# Editing an antibody Fv against a bacterial DUF3850 protein

A histidine, set in a loop beside an aspartate, a phenylalanine and a glutamate, marks the site on this bacterial DUF3850 domain-containing protein. A second charged loop and short stretches of strand complete the surface. All structures and outcomes here are computed, so every statement about binding is a prediction from a modeled interface, with nothing measured.

Target: MARHELKILPQYFDAQLSGAKPFEVRCFDRDYQVGDEILLREIHPPYNVARPGAYTGRTILLIITYLLSGHDFEGIATGYVVLGTKFIAEAVSPNETKN

Starting Fv: VH: EVQLQESGPSLVKPSQTLSLTCSVTGDSVSNREWSWIRKFPGNKLEYMGYILSSGRTYYHPSLKSRISITRDTSKNQYYLQLNSVTTEDTATYYCARGNLDYWGQGTSVTVSS VL: DIVLTQSPATLSVTPGDSVSLSCRASQSSTKKAHWYQQKSHESPRLLIKYTNKLESGIPSRFSGSGSGTDFTLSINSVETEDFGMYFCQQWRGPAATFGGGTKLEIK

Predicted complex (target, then binder):
């Protein structure tokens, strides 16, 4: 079991948190496997004037429940993967939200 | 028609860096996954890694400390660097499109003093 | 680590024979298998993708089947241009894994 740390924009963070988006579409640049954890770390958008790209302090912990690779499914671009996810926990980091 | 062509040295000395170029026509290196594969004497194929349209890479764990795959989208080329080569890196090197549907002709590389 | 074991290592046939080449994965999965032909002094050529889908331009005498651990490439009525090496491949994680190959040769 591995834990993958990934960045996410606020609108998609909220969609994961609400249950509307129980999946992630990511570059297959690491060996994701079913049962691995994903730590989604919310960032401010790059066009944010005050803190572009900085972590907001909100995180979601997910577990990968399903993996559909572009290498094995013709309708998904090669090098990309769809990760089915299950919500485990939400947290806010005090150090990243001080300012 | 999509075509890939490898170029680079056919002979490299041990401990040096192997550098290869893949020139692509009929498709864009900025739009797909682009791979390097090698074939050892004895017909064993080894997948080395890829570069994605985003510029992100994946490297086979056995090569991770020594391999670099880069691209130049203005030249429509992508590149392999393999550092600190030994005679065990002697192989035919292929570039290939991400679903391995188009391969280059291959370039034979010998690592020898 | 996943190993793809191809058998037989060498298959000697007469043109016109129909043959099947085996690829066995060391672990069962829902993953598809892909098949490549490589003739002497040529690069590999994709024949079959996703276990049973014929690549464009490949003769219909080639077909593929299988699931789980067992995958098969079939050639109905081998032609003289079919002699060479055949490799199976699966994507496991982000990487391709290749079988050791089957050499198809004239009897």
């Amino acid at each position: 079991m591995a834990r993958h740390e990934l960045k996410i924009l606020p609108q998609y963070f909220d969609a994961q948190l609400s249950g509307a988006k129980p999946f992630e579409v990511r570059c297959f640049d690491r060996d994701y496997q079913v049962g691995d954890e994903i730590l989604l770390r919310e960032i401010h958008p790059p066009y944010n004037v005050a803190r572009p790209g900085a972590y907001t302090g909100r995180t979601i912990l997910l577990i990968i429940t399903y993996l559909l690779s572009g290498h094995d499914f013709e309708g998904i671009a090669t090098g990309y993967v769809v990760l089915g996810t299950k919500f485990i926990a939400e947290a806010v980091s005090p150090n990243e939200t001080k300012n | 028609e999509v075509q890939l062509q490898e170029s680079g040295p056919s002979l490299v000395k041990p401990s040096q860096t192997l550098s290869l170029t893949c020139s692509v026509t009929g498709d864009s290196v900025s739009n797909r996954e682009w791979s390097w594969i090698r074939k050892f004497p004895g017909n064993k194929l080894e997948y080395m890694g890829y570069i994605l349209s985003s510029g992100r890479t994946y490297y086979h764990p056995s090569l991770k400390s020594r391999i670099s795959i880069t691209r130049d989208t203005s030249k429509n080329q992508y590149y392999l660097q393999l550092n600190s080569v030994t005679t065990e890196d002697t192989a035919t090197y292929y570039c290939a499109r991400g679903n391995l549907d188009y391969w280059g002709q291959g370039t034979s590389v010998t690592v020898s003093s | 680590d996943i190993v793809l074991t191809q058998s037989p290592a060498t298959l000697s046939v007469t043109p016109g024979d129909s043959v099947s080449l085996s690829c066995r994965a060391s672990q069962s999965s829902t993953k598809k298998a892909h098949w490549y032909q490589q003739k002497s002094h040529e690069s590999p050529r994709l024949l079959i993708k996703y276990t049973n889908k014929l690549e464009s331009g490949i003769p219909s005498r080639f077909s593929g089947s299988g699931s789980g651990t067992d995958f098969t490439l079939s050639i109905n009525s081998v032609e003289t241009e079919d002699f060479g090496m055949y490799f199976c491949q699966q994507w496991r994680g982000p990487a391709a894994t290749f079988g050791g190959g089957t050499k198809l040769e004239i009897k």

Binder residues are marked HC (heavy chain) or LC (light chain) and numbered sequentially along each chain. Unmarked residues belong to the target.

At the start, HC Glu33 hydrogen-bonds to His71, and LC Trp91 packs against it. HC CDR-H2 covers Cys27 to Asp29, while LC Tyr50 lies along Asp72 to Glu74. Each round edits the best design so far and is compared with it.

## Round 1

HC N99Y with LC P94N is expected to be a weaker binder, and the starting design stays. HC Asn99 rests on Thr78, and LC Pro94 on Phe28, Arg30 and Asp31. Neither replacement can be placed reliably, so contacts cannot explain the loss.

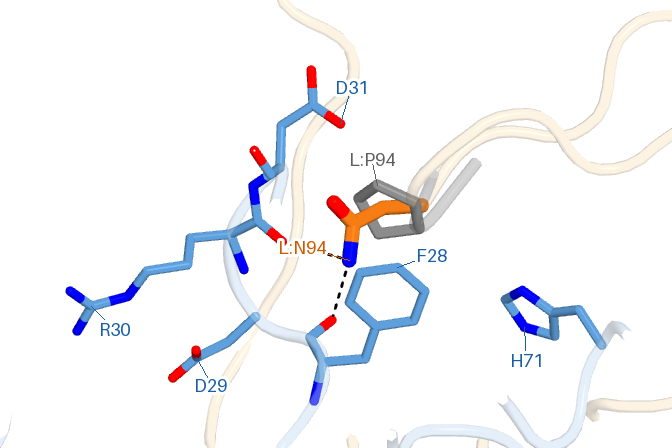
LC P94N near Phe28, Arg30 and Asp31, with the old side chain gray, the new one orange and target residues blue. Only one of the repeated predictions is pictured each time, with dashes for its possible hydrogen bonds; the discussion ignores those that don't recur across predictions.

## Round 2

HC Y58L and LC P94A make no clear difference in silico and are dropped. HC Leu58 trades the tyrosine's contact with Asp29 for Arg30 and Asp31, which LC Ala94 gives up while keeping Phe28. New LC hydrogen bonds to the target backbone, including at Gly70 and His71, may offset any loss.

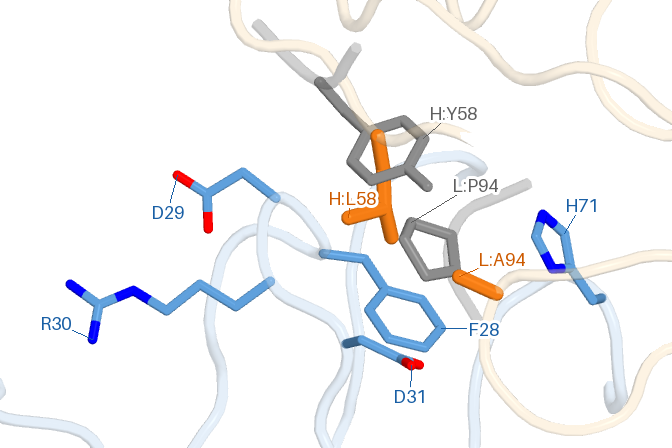
LC P94A and HC Y58L beside Phe28, Asp29, Arg30 and Asp31.

## Round 3

With HC R56N and LC K31G, the design outperforms in silico, and both edits are kept. HC Arg56 forms a salt bridge with Asp29 but sits close to the like-charged Arg30. Neutral HC Asn56 hydrogen-bonds to Asp29, plausibly relieving that repulsion.

LC Gly31 gives up the lysine's salt bridge to Asp72. Meanwhile, HC Glu33 gains a hydrogen bond to Thr78, and HC Asn99 one to the His71 backbone. The two edits' shares cannot be separated.

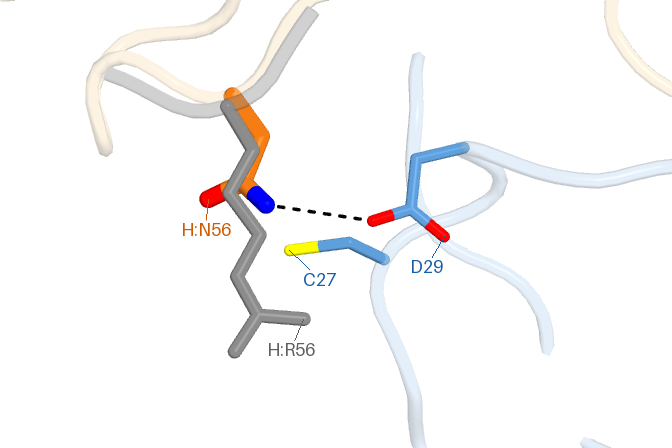
HC R56N next to Cys27 and Asp29.

## Round 4

Adding HC S53P and HC T57Y gives what is expected to be a stronger binder, now the best design so far. Old and new residues alike only graze the target, HC position 53 at Tyr80 and HC position 57 at Asp29. HC Tyr50 gains packing on His71, while HC Leu52 leaves Tyr80. Proline may stiffen the loop, but the contacts offer little explanation.

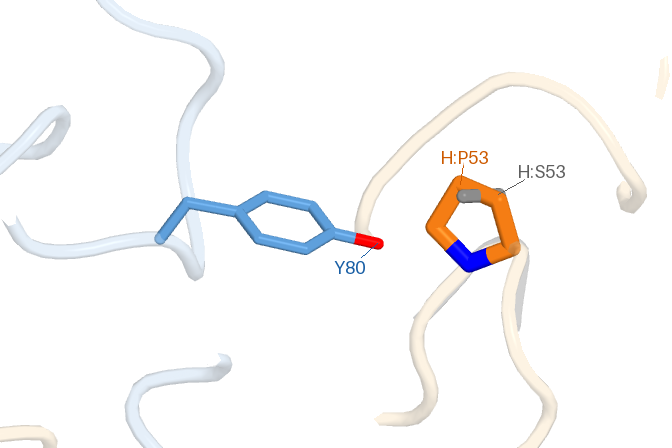
HC S53P facing Tyr80.

## Round 5

The pair HC Y50I and HC N99S underperforms badly in silico and is discarded. HC Tyr50 hydrogen-bonds to the Phe28 backbone and packs on His71 and Gly79, whereas isoleucine, shorter and without a hydroxyl, makes no lasting contact. HC Ser99 loses the asparagine's hold on His71 and only brushes Thr78. Stripping partners from His71 is a likely cost.

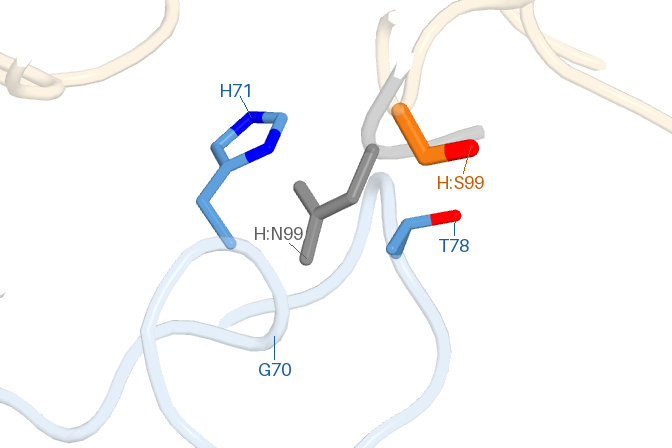
HC N99S with Gly70, His71 and Thr78.

## Round 6

HC S30T plus HC Y58F leaves predicted binding about level, so neither is adopted. HC position 30 has no stable target contact either way. HC Phe58 lies against Asp29 just as tyrosine does, suggesting that the hydroxyl is dispensable.

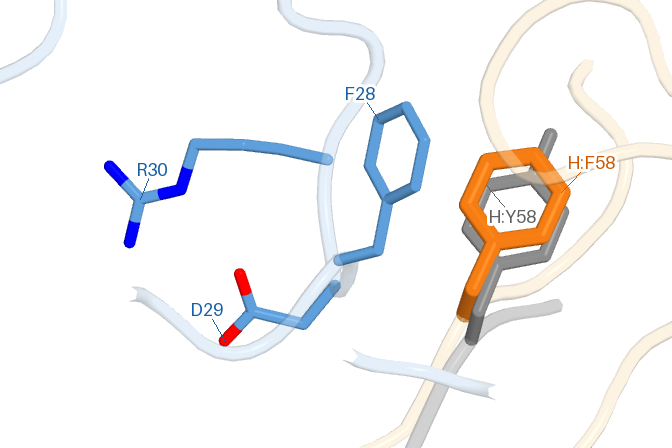
HC Y58F near Phe28, Asp29 and Arg30.

## Round 7

Pairing HC Y58F with LC R92K yields a comparable design in silico, and the round 4 design stays. The ring still meets Asp29. LC position 92 keeps its positive charge and remains off the target.

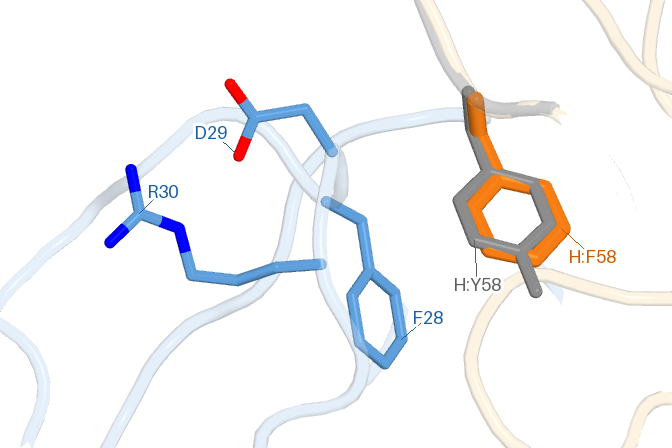
HC Y58F alongside Phe28, Asp29 and Arg30.

## Round 8

HC S54D with LC R92K outperforms in silico, and both edits carry forward. HC Ser54 only skims Cys27 and Tyr80, while HC Asp54 packs on Cys27, despite approaching the like-charged Asp29. HC Leu52 gains Phe28 and Asp29, and HC Glu33 gains Gly79, although the hydrogen bonds to Thr78 and the His71 backbone from round 3 disappear.

LC Lys92 again makes no steady contact. Closer seating of HC CDR-H2 is therefore the likelier explanation, though the aspartate is never tested alone.

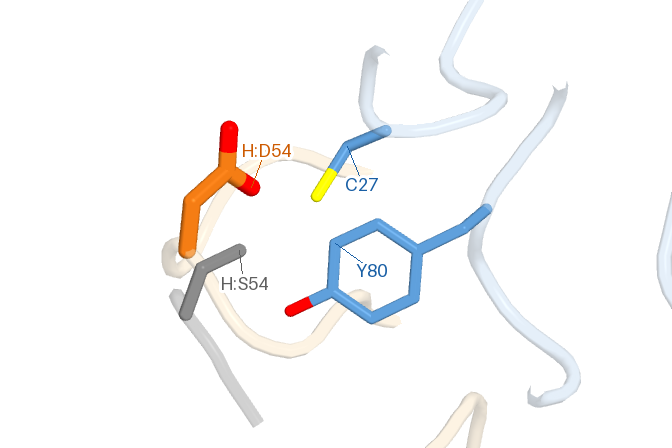
HC S54D beside Cys27 and Tyr80.

## Round 9

On this updated design, HC S30T and HC Y58F bring no appreciable predicted change and are left out. HC Thr30 stays clear of the target, like the serine, and HC Phe58 preserves the packing on Asp29.

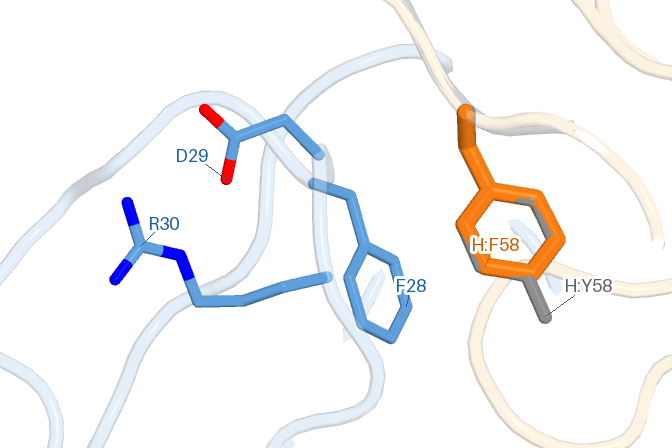
HC Y58F with Phe28, Asp29 and Arg30.

## Round 10

A much weaker binder is expected from HC P53L and HC G98K, so both are dropped. HC Pro53 by now packs on Cys27 and Tyr80, but leucine hardly reaches Tyr80. HC Lys98 extends from where glycine only brushes Thr78, packing on it and hydrogen-bonding to His71. HC Glu33 loses its own bond to His71 and its packing on both residues, so the lysine may be displacing a better partner.

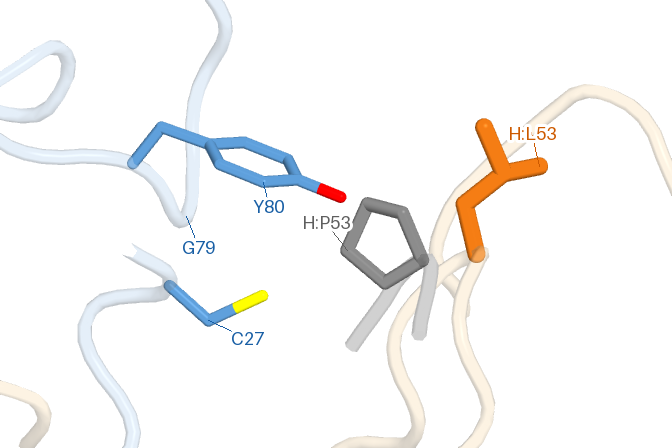
HC P53L near Cys27, Gly79 and Tyr80.

## Round 11

HC Y57W together with LC W91M underperforms by a wide margin in silico and is rejected. HC position 57 remains marginal to Asp29. LC Met91 still touches His71, but a flexible chain probably supports the histidine less well than a broad indole ring. Hydrogen bonds also vanish between HC Asn99 and the Gly70 backbone, and between the LC Gly93 backbone and His71.

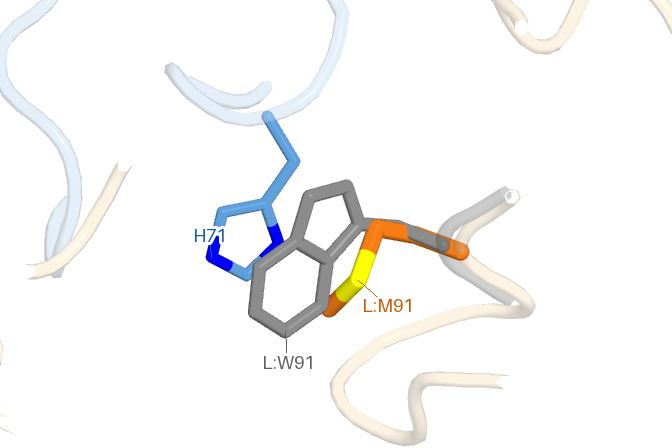
LC W91M against His71.

## Round 12

The variant with HC R32T and HC P53A is expected to bind more weakly and is not kept. HC position 32 only grazes Thr78 in either form. HC Ala53 loses the proline's packing on Cys27 and Tyr80, and HC Asp54 also leaves Cys27. Together with round 10, this hints that the compact proline ring fits best here.

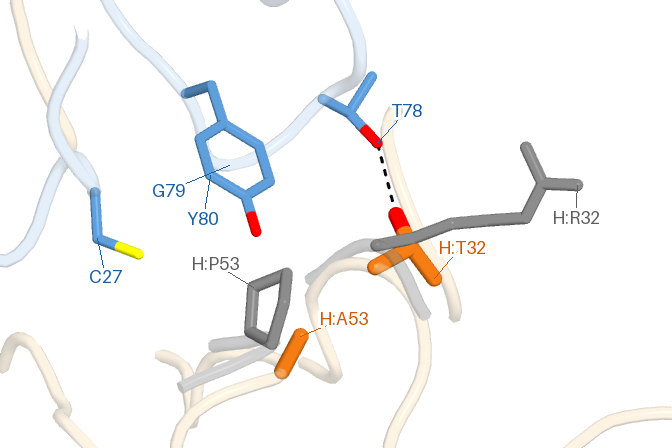
HC P53A and HC R32T with Cys27, Thr78, Gly79 and Tyr80.

## Round 13

HC L52F combined with HC Y58F underperforms in silico and is set aside. HC Phe58 keeps Asp29, and HC Phe52 touches the same residues as leucine: Cys27 to Asp29, and Gly79. However, HC Glu33 loses His71, which hydrogen-bonds to HC Tyr50 instead. Since HC Y58F is tolerated in earlier pairings, the extra bulk at HC position 52 is the likelier cause.

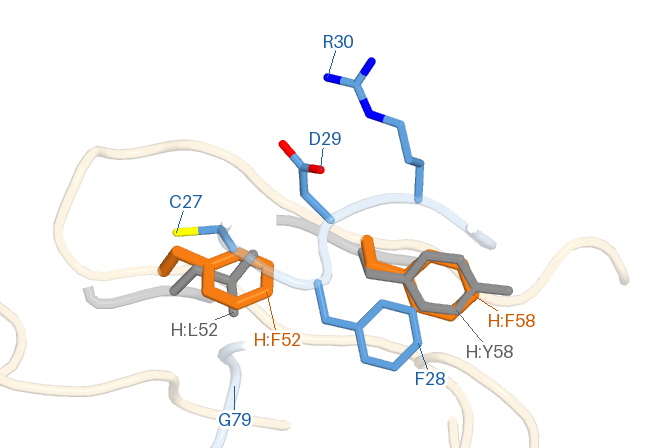
HC L52F and HC Y58F beside Cys27, Phe28, Asp29 and Gly79.

## Round 14

Predicted binding holds roughly steady with HC R32K and LC G31E, and neither is retained. HC Lys32 brushes Thr78 as arginine does. LC Glu31 brings a negative charge near Asp72, which glycine scarcely touches, yet no net penalty shows.

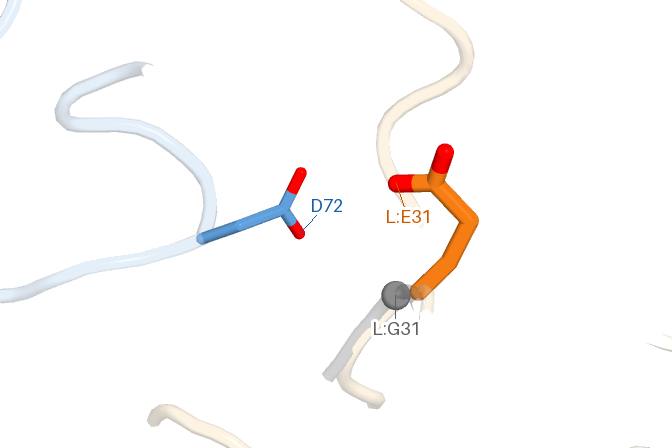
LC G31E next to Asp72.

## Round 15

HC R32N and LC P94G are expected to make a far weaker binder and are discarded. HC Asn32 remains marginal to Thr78. LC Gly94 exchanges the proline's packing on Phe28 and Asp31 for a backbone hydrogen bond to Asp31. HC Tyr58 shifts from Asp29 to Asp31, and LC Tyr50 leaves His71.

Alanine at LC position 94 keeps Phe28 and is tolerated in round 2, so losing that contact may matter. So may losing the positive charge at HC position 32, which round 12 also removes.

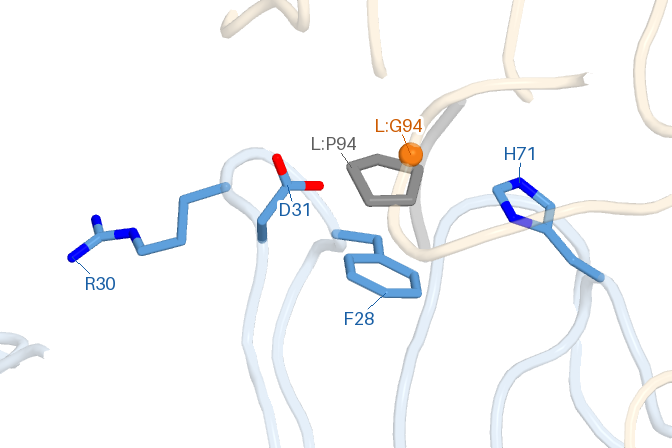
LC P94G near Phe28, Arg30 and Asp31.

## Round 16

With LC Y50N and LC W91Q, the design underperforms sharply in silico, and both edits are dropped. LC Tyr50 hydrogen-bonds to the Gly70 backbone and spans His71 to Glu74, while asparagine only skims Asp72 and Glu74. LC Gln91 keeps contact with His71 and adds a hydrogen bond, and LC Lys92 gains a salt bridge to Asp31. These polar gains apparently cannot replace the aromatic surfaces, and HC Leu52 also loses Phe28 and Asp29.

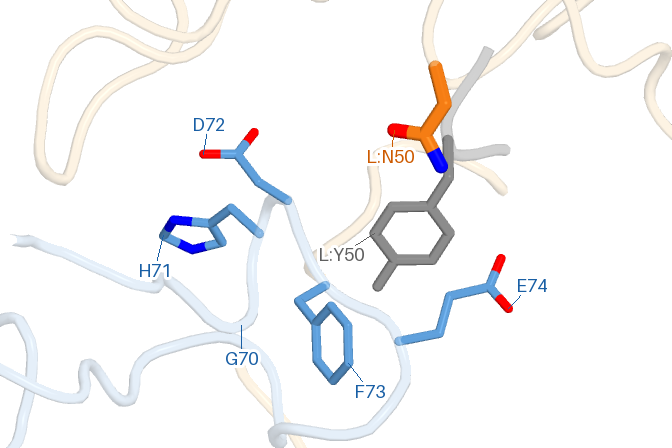
LC Y50N along Gly70, His71, Asp72, Phe73 and Glu74.

## Round 17

HC Y58F with LC G31N performs about the same in silico and is not adopted. The ring stays on Asp29, while LC Asn31 loses the glycine's faint touch on Asp72. LC Thr30 now packs on Asp72, perhaps compensating for a lost hydrogen bond from the LC Lys32 backbone.

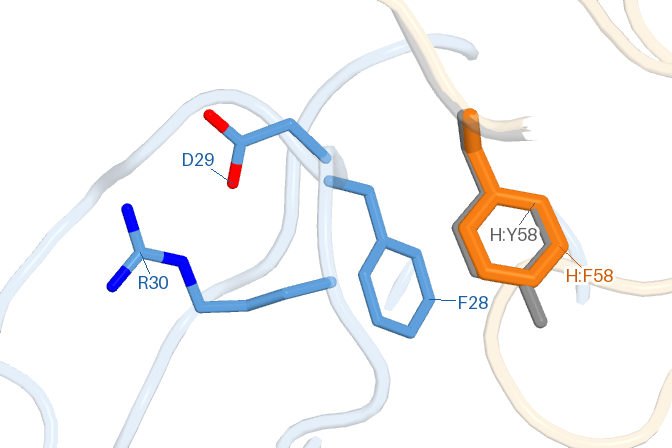
HC Y58F by Phe28, Asp29 and Arg30.

## The resulting design

The best design overall comes from round 8 and carries HC S53P, S54D, R56N and T57Y, plus LC K31G and R92K. It is expected to be a much stronger binder than the start, with moderate confidence in the modeled interface.

Final Fv: VH: EVQLQESGPSLVKPSQTLSLTCSVTGDSVSNREWSWIRKFPGNKLEYMGYILPDGNYYYHPSLKSRISITRDTSKNQYYLQLNSVTTEDTATYYCARGNLDYWGQGTSVTVSS VL: DIVLTQSPATLSVTPGDSVSLSCRASQSSTGKAHWYQQKSHESPRLLIKYTNKLESGIPSRFSGSGSGTDFTLSINSVETEDFGMYFCQQWKGPAATFGGGTKLEIK

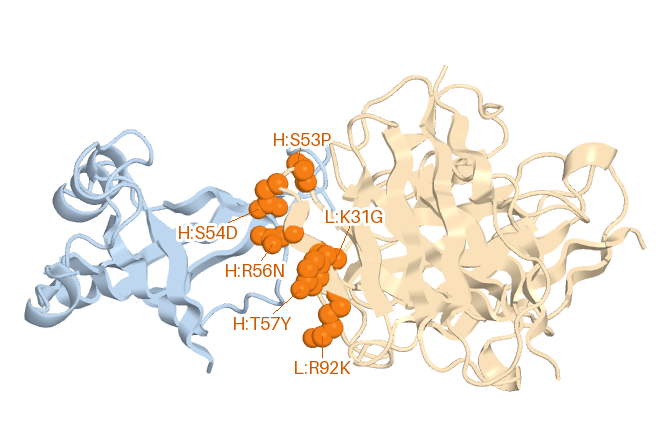
The final complex, with the target pale blue, the binder pale orange and side chains that differ from the start as orange spheres.

## What this target wants

The predictions favor surrounding His71 with a hydrogen-bonding carboxylate at HC Glu33 and aromatic rings at HC Tyr50, LC Tyr50 and LC Trp91. Nearby, HC Asn99 supplies an amide for the Gly70 backbone, and LC Lys49 and LC Lys53, never edited, pair with Glu74.

Around Cys27 to Asp31, they favor compact packing from HC Leu52, HC Pro53, HC Asp54 and LC Pro94, with a neutral polar residue at HC position 56. HC position 58 accepts tyrosine, phenylalanine or leucine, and LC position 31 appears permissive.

With the caveat that every edit is tested in a pair, the models argue against replacing the rings around His71, removing the side chain at LC position 94 or neutralizing HC position 32. They also disfavor bulk at HC positions 52 and 98, which accompanies the loss of the bond between HC Glu33 and His71.